# Mutating a minibinder against an Anaeromyxobacter tRNA CCA-pyrophosphorylase

The target was tRNA CCA-pyrophosphorylase from Anaeromyxobacter, possibly a single domain of it.

Target sequence: MDLAEYVRCGTLAHGHACPPLVLGVRAGAVAMARLGVGRAVERELIAFVELGSDHYAQGFGDGVQFVTGCTFGKDLIFRFPHGKAGVRLVDHVRGRAVRVHPLPATIARLEETGWFRACAKSGRFAGDSRALAAQASDAFLTAPEEALFAVSPVFPLGLECPRPSFDTVTCADCGESVLAPYAHPVEGLRLCTLCEERRQARAG

Starting binder sequence: MKEYVMSKAMKIVYQQMLSKSFKTNPLYRKAFKEVAKVYLELLALYVKGEITEDDAVKILDKKSDEIYARYGLKRA

The predicted pose of the binder on its target:
């Protein structure tokens, strides 16, 4: 699957054309190439996206997700609270990692686009918003990687990626099934964290 | 800043985020928030040339254990 196909799939999931998503696809692809790895099929890779939770360029994270296979559902993609459109990709099997982040000029280009000024910043998605997004997206898809990103050397970083938990219990208060590590002992009962918090709020 | 040159310290911090305890217990997340602050402070000192990575790792290991202990926890 080529980069344009990842952008198409990401756009479908993201819901609209998103130039930051294209940067995410490019950054993830650059990171994988430098590590000499393909997309994660299982749990081979871990991605740390430096956006935090409040950023206009959240589509960058979707782009990284789709190109690397480090998806939310696999629990292989994590937010760092730095407000930056950068990624750290870890091949924990070999114990190697790389950081890829947009150059200041790349961010300036993104913020000077008609997409950013007329659509993203204003909250307006008029009839021309698709064309403005497409222009910015084409520019980022075709630009040389060295014009877009700074890329770290590959560096050692060995991480252990725990297997998921499988055992469930029944919450004594609400009766819902809860995965065992989330069920805490409270007064001799097994409660989910919501019911534990609810009891604490009533007591306090 | 070249955070990647402190990969041993990065491992200590990143591994805590990947732990089941962090994912399933909000007290671990509160403790980790303090650990992350210590890590960022040590990174700043390292970048200035004021400590070595080995010193940062030793301090971070000790501080991590002390922080988790204040919450009644063992490090994840």
């Amino acid at each position: 699957m080529d980069l344009a196909e990842y952008v198409r799939c990401g756009t479908l999931a993201h819901g609209h054309a998103c130039p930051p998503l294209v940067l995410g696809v490019r950054a993830g692809a650059v990171a994988m190439a430098r590590l000499g790895v393909g997309r994660a099929v299982e749990r081979e890779l871990i991605a740390f996206v430096e956006l935090g939770s409040d950023h206009y360029a959240q589509g960058f994270g979707d782009g990284v997700q789709f190109v690397t296979g480090c998806t939310f559902g696999k629990d292989l993609i994590f937010r760092f609270p730095h407000g930056k459109a950068g990624v750290r990709l870890v091949d924990h099997v070999r114990g190697r990692a790389v950081r890829v982040h947009p150059l200041p000029a790349t961010i300036a280009r993104l913020e000077e686009t008609g997409w950013f000024r007329a659509c993203a910043k204003s909250g307006r998605f008029a009839g021309d918003s698709r064309a403005l997004a497409a222009q910015a997206s084409d520019a980022f898809l075709t630009a040389p990687e060295e014009a877009l990103f700074a890329v770290s050397p590959v560096f050692p970083l060995g991480l252990e990626c725990p297997r998921p938990s499988f055992d469930t219990v029944t919450c004594a208060d609400c009766g819902e099934s809860v995965l065992a590590p989330y069920a805490h002992p409270v007064e001799g009962l097994r409660l989910c964290t919501l019911c534990e918090e609810r009891r604490q709020a009533r007591a306090g | 800043m070249k955070e990647y040159v402190m990969s041993k310290a990065m491992k200590i911090v990143y591994q805590q985020m990947l732990s089941k305890s962090f994912k399933t217990n909000p007290l671990y997340r509160k403790a980790f928030k303090e650990v992350a602050k210590v890590y960022l402070e040590l990174l700043a000192l390292y970048v200035k040339g004021e400590i070595t990575e080995d010193d940062a790792v030793k301090i971070l290991d000790k501080k991590s254990d002390e922080i988790y202990a204040r919450y009644g926890l063992k490090r994840a």

All structures and binding effects described here were inferred by computation rather than observed.

## 1. K11W

The binder's K11, in helix 1, lay against target G158. With tryptophan there, computed binding fell sharply relative to the starting design. The mutant could not be placed reliably on the target, perhaps because a rigid indole fitted poorly beside that loop.

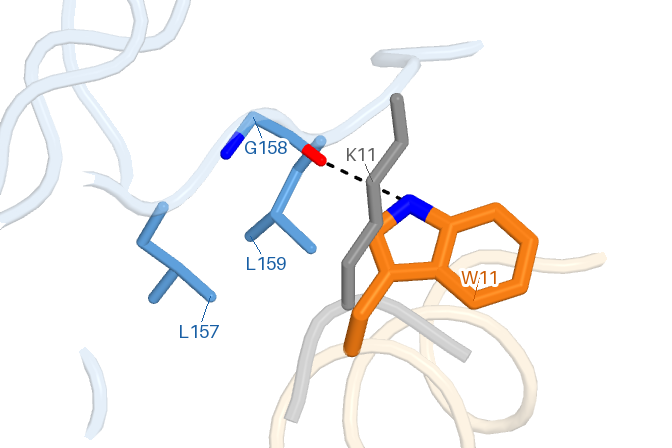
K11W is shown near target L157, G158 and L159, with the old side chain gray, the new one orange and target residues blue. These views use one predicted model apiece and draw its polar contacts as dashes; the discussion ignores those that don't recur across predictions.

## 2. M10E, Q15Y and T24L

In binder helix 1, M10 touched target F155 and L157, and Q15 hydrogen-bonded to the target's E160 backbone. T24, in helix 2, met target P181 and Y182. The calculation strongly disfavored the mutant and gave no dependable complex. Placing a charge against hydrophobic residues was a plausible cause, though M10E was not tested alone.

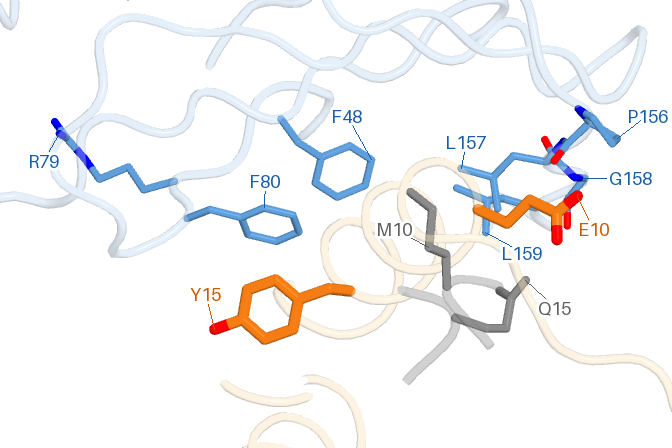
M10E and Q15Y are overlaid on the earlier pose, near target F48, F80 and P156 through L159.

## 3. S7L

The binder's S7, in helix 1, hydrogen-bonded to the backbone of target P156. Computed binding dropped steeply with leucine, and the binding mode became uncertain. Leucine has no hydroxyl to make that bond, which may have mattered in the starting arrangement.

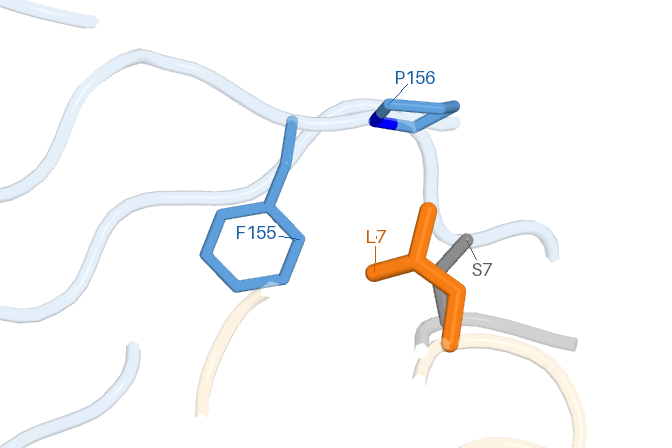
S7L appears beside target F155 and P156.

## 4. E3G

E3, in the binder's opening loop, formed a salt bridge with target R88. The calculation disfavored glycine here. G3 made no lasting contact, binder Y4 left target S152, and binder V5 reached target F155. Losing the charge pair, or loosening the loop, probably outweighed that gain.

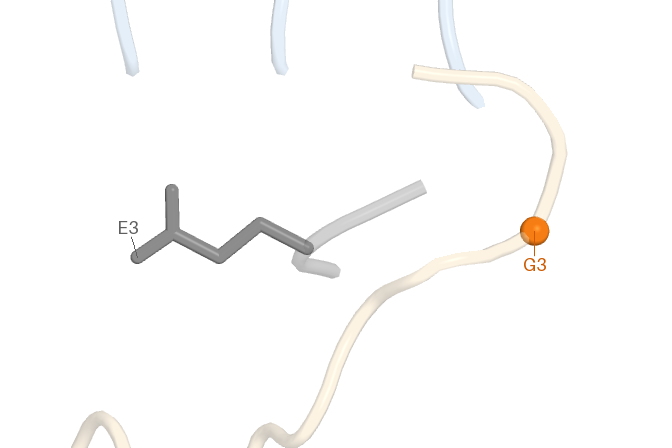
E3G is shown with the old binder laid onto the new pose and no target residue close enough to draw.

## 5. S7M and Y14W

Binder S7 bonded to the target's P156 backbone. Further along helix 1, Y14 sat among target F48, F80, L157 and L159 and hydrogen-bonded to R88. Computed binding went far down. M7 touched target F155 and W14 kept the hydrophobic neighbors, but both hydrogen bonds disappeared. Either loss could have contributed.

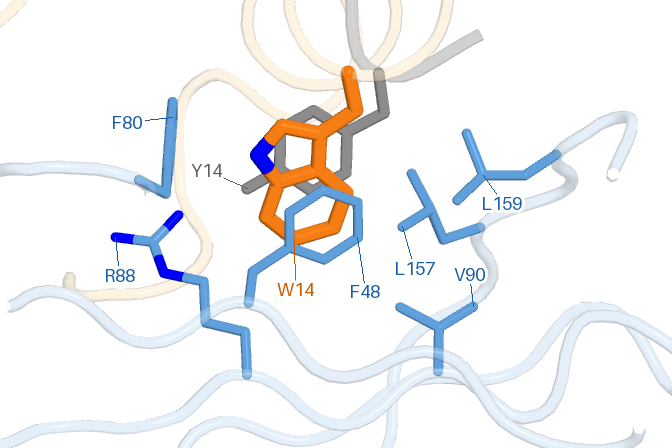
Y14W is shown among target F48, F80, R88, L157 and L159.

## 6. M17Q, K23R and L43E

Binder M17, in helix 1, rested on target F78 and F80, while K23, in helix 2, paired with target D75. L43, in helix 3, had no persistent partner. The calculation favored this mutant, which replaced the starting design as the current lead.

Q17 hydrogen-bonded to the target's R79 backbone, R23 kept the salt bridge to D75, and E43 formed one with target R88. The binder shifted, losing the hydrogen bonds from its S7 and Y14 and gaining contacts through V5, M10 and K11. The new polar pairings probably helped, but their contributions could not be separated.

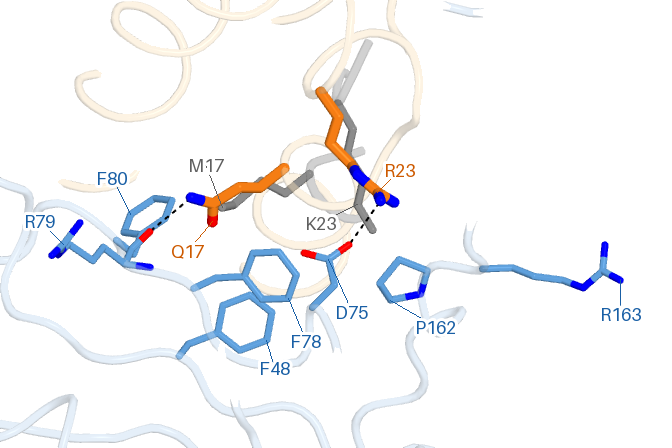
M17Q and K23R are shown with target D75, F78, R79 and F80.

## 7. V5Y, L18V and E43S

In the current lead, loop residue V5 touched target R99 and F155, helix 1 residue L18 nestled among target F48, F78, L159 and P162, and E43 paired with target R88. The mutant was heavily disfavored, and no trustworthy placement emerged. Valine's shorter reach, serine's lack of charge and tyrosine's bulk were all possible causes.

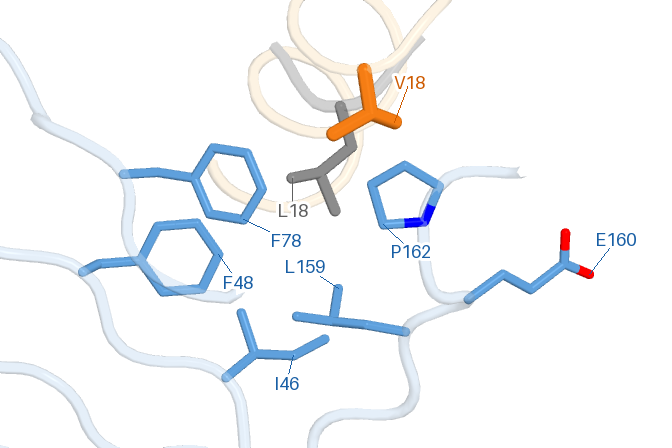
L18V is shown amid target I46, F48, F78, L159 and P162.

## 8. E43D

This mutation shortened binder E43, the partner of target R88, by one methylene group. Computed binding fell sharply, leaving no reliable model of the complex. Because aspartate kept the negative charge, the result suggested that reach mattered too, or that aspartate suited helix 3 less well.

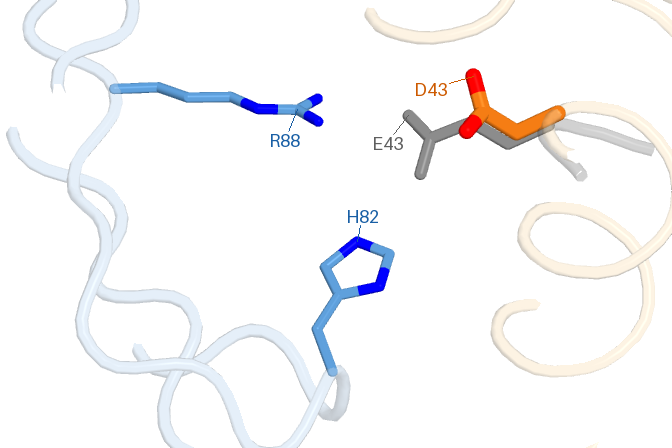
E43D appears beside target H82 and R88.

## 9. Q15Y

Binder Q15 lay against target L159 and E160 and hydrogen-bonded to the E160 backbone. With tyrosine, computed binding went down. Y15 still made the backbone bond, but the binder moved: its M10 left target F155, and its Y14 lost target F80 and H82. Other contacts formed, yet accommodating the ring apparently cost more than they returned.

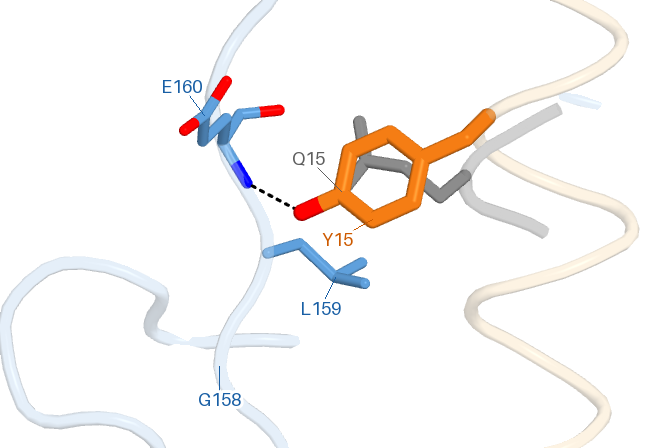
Q15Y is shown next to target G158, L159 and E160.

## 10. S7Y

In the current lead, S7 touched target F155 and no longer bonded to P156. Computed binding went up with tyrosine, and the mutation was carried forward.

Y7 lay against both F155 and P156. Binder K11 gained a hydrogen bond to the target's G158 backbone, and binder Y14 traded target H82 and R88 for L157 and L159. The ring probably helped seat helix 1 along this loop. Leucine's earlier result may have reflected its different shape, or a background in which serine still had a hydrogen bond to lose.

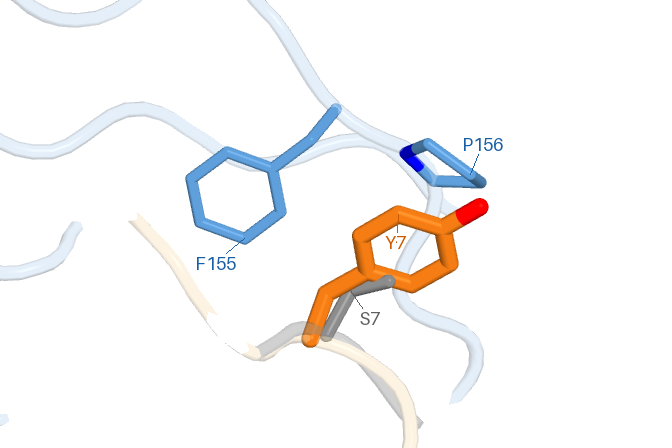
S7Y is shown with target F155 and P156.

## 11. V5F and Q15N

Binder V5 touched target R99 and F155, while Q15 both leaned on target E160 and bonded to its backbone. The calculation strongly disfavored the pair. F5 added target S152, N15 kept only the hydrogen bond, and binder K11 lost its bond to target G158. These modest changes did not readily explain so large a drop.

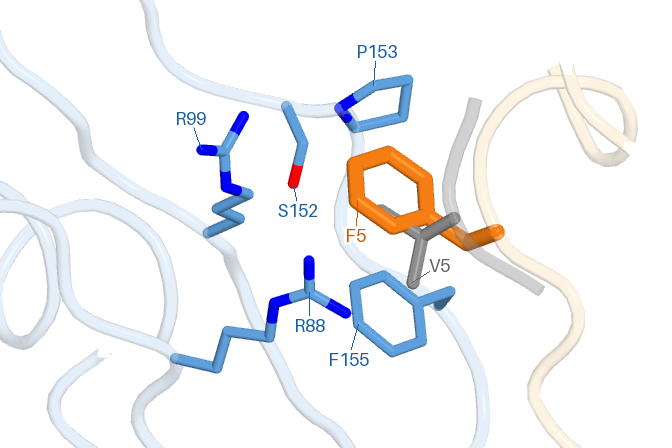
V5F appears near target R99, S152, P153 and F155.

## 12. L18F, R23K and E43L

Binder L18 contacted target F48, F78 and L159, R23 paired with target D75, and E43 engaged target H82 and R88. Computed binding plunged, and the binder's position was unresolved. Leucine could make neither of E43's polar interactions, a likely cost, although the other mutations may have shared the blame.

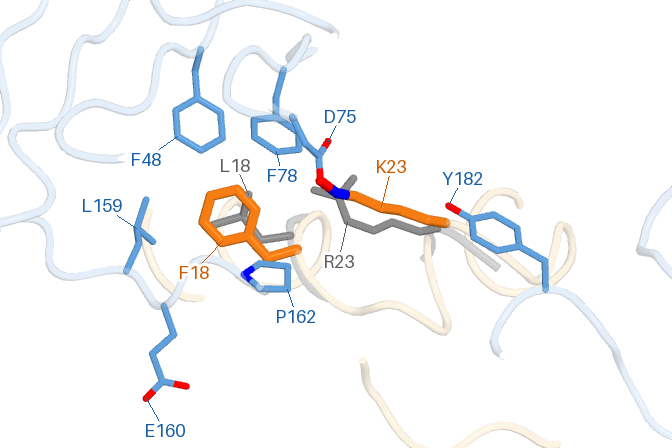
L18F and R23K are shown with target F48, D75, F78, L159 and Y182.

## 13. Y7P and F32W

Binder Y7 covered target F155 and P156, and F32, in helix 3, touched target F80. This mutant was favored by the calculation and became the current lead.

P7 retained only F155, whereas W32 spanned target F80 and P81. Binder E3 gained target P153, and K11 drew back from target L157. The broader indole may have covered its loop better, and proline is often tolerated at the start of a helix, but neither mutation was made alone.

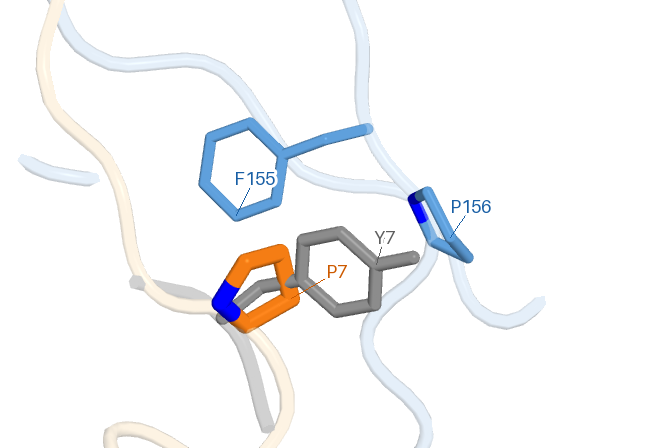
Y7P is shown beside target F155 and P156.

## 14. Y14G

The ring of binder Y14 occupied the patch formed by target F48, F80, L157 and L159. Removing it lowered computed binding. G14 only grazed F48 and L159, while binder M10 picked up target F48 and F80. Methionine may thus have partly made up for the lost hydrophobic packing.

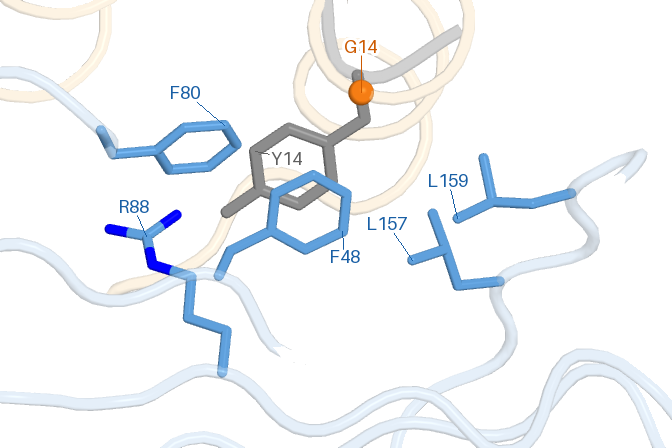
Y14G is shown among target F48, F80, L157 and L159.

## 15. W32V

Binder W32 lay across target F80 and P81. Valine was strongly disfavored by the calculation. V32 held no consistent contact, suggesting that a short, branched side chain could not reach this loop from helix 3.

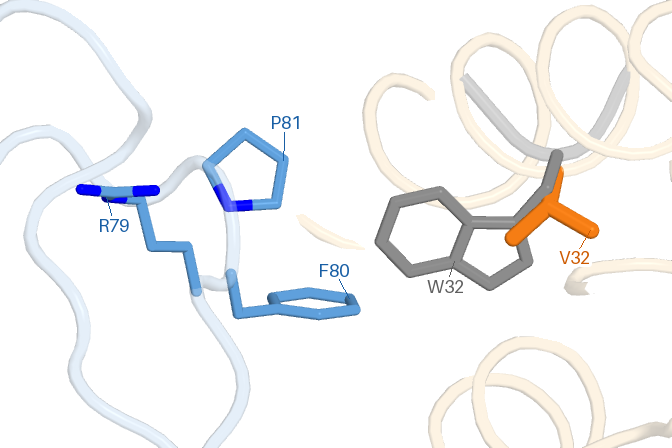
W32V appears near target R79, F80 and P81.

## 16. W32M

Methionine next replaced the same tryptophan over target F80 and P81. Computed binding went far down. M32 reached F80 but missed P81, and binder K20 lost its hydrogen bonds to target R163 and S165. Together with valine, this implied that the position needed a broad ring as well as hydrophobicity.

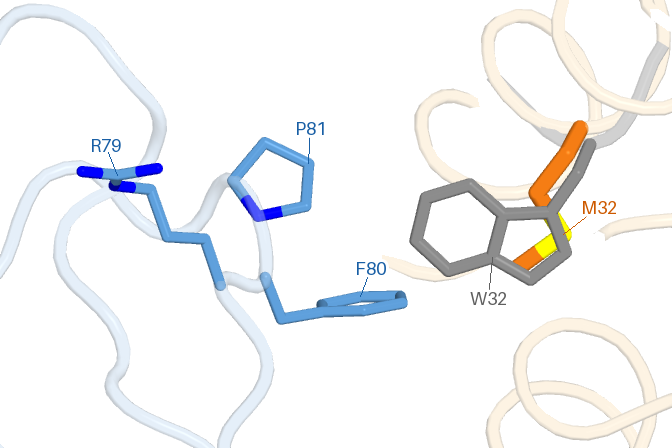
W32M is shown with target R79, F80 and P81.

## 17. M10D, K20T and L40S

Binder M10 touched target R88, F155 and L157. K20, in helix 2, hydrogen-bonded to target S165 and the R163 backbone, and L40, in helix 3, covered target F80, P81 and H82. The combination was heavily disfavored.

D10 formed a salt bridge with R88 but left F155, T20 disengaged, and S40 made only a hydrogen bond to H82. The new polar interactions apparently could not replace the lost packing and lysine's long reach.

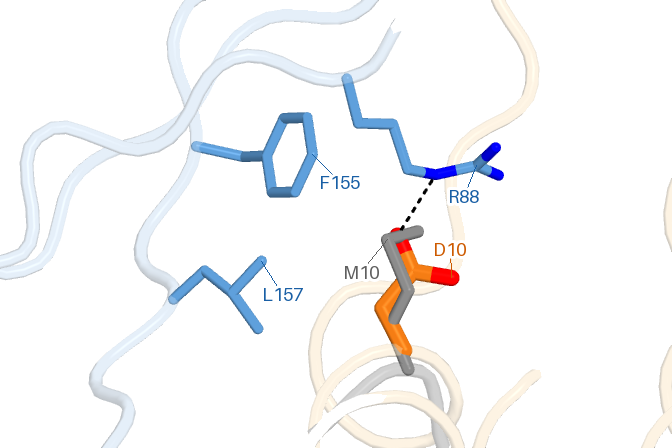
M10D is shown beside target R88, F155 and L157.

## 18. K11N, L18F and A36L

Binder K11 only brushed target L157 through L159, and L18 sat among target I46, F48, F78, L159 and P162. A36, in helix 3, faced target F80 and P81. Computed binding fell steeply. N11 touched L157, and F18 and L36 kept their predecessors' partners, so these contacts offered little explanation. Crowding by the larger side chains was possible, since binder V13 lost target F80 and Y14 lost target L157.

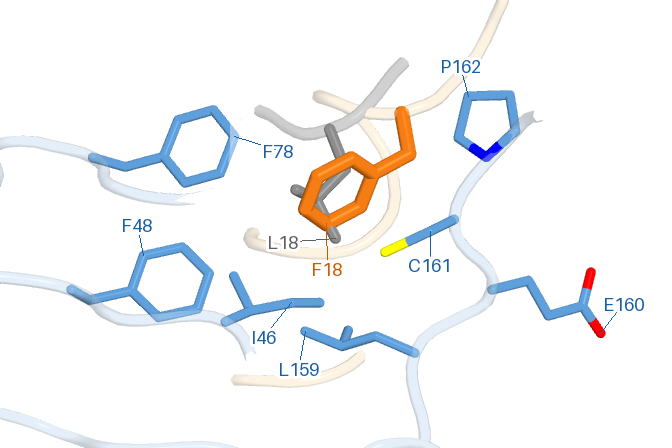
L18F is shown amid target I46, F48, F78, L159 and P162.

## The final design and what the target wants

Mutant 13 was the best design, with computed binding far above that of the start. It carried S7P, M17Q, K23R, F32W and L43E.

Final binder sequence: MKEYVMPKAMKIVYQQQLSKSFRTNPLYRKAWKEVAKVYLELEALYVKGEITEDDAVKILDKKSDEIYARYGLKRA

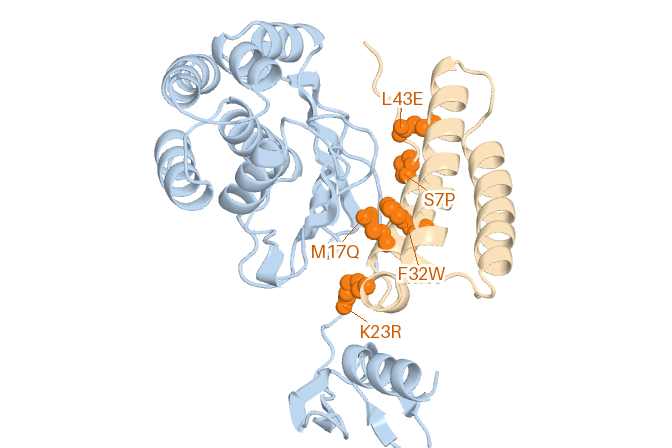
The final complex is shown with the target pale blue, the binder pale orange and side chains that differ from the start as orange spheres.

The predictions favored hydrophobic coverage of two adjoining surfaces. In binder helix 1, flexible M10, aromatic Y14 and aliphatic L18 covered the target patch around F48, F78, F155, L157 and L159, while tyrosine or proline at position 7 met F155. In helix 3, a broad ring at position 32, small A36, Y39 and L40 covered the target's F80 to H82 loop.

Around this core, the favored designs used long polar side chains. Binder E43 engaged target H82 and R88, R23 paired with target D75, and E3 finished beside target R99 and H101. Binder Q15, Q17 and K20 hydrogen-bonded to the target backbone. Single mutations most strongly supported keeping W32 and E43, and also supported E3, Y14 and Q15.

The predictions disfavored shortening the acid at binder position 43, removing the rings at 14 or 32, and adding bulky aromatics at 11 or 15. Mutants that resized L18 or made M10 acidic also fared poorly, though always in combination with other changes.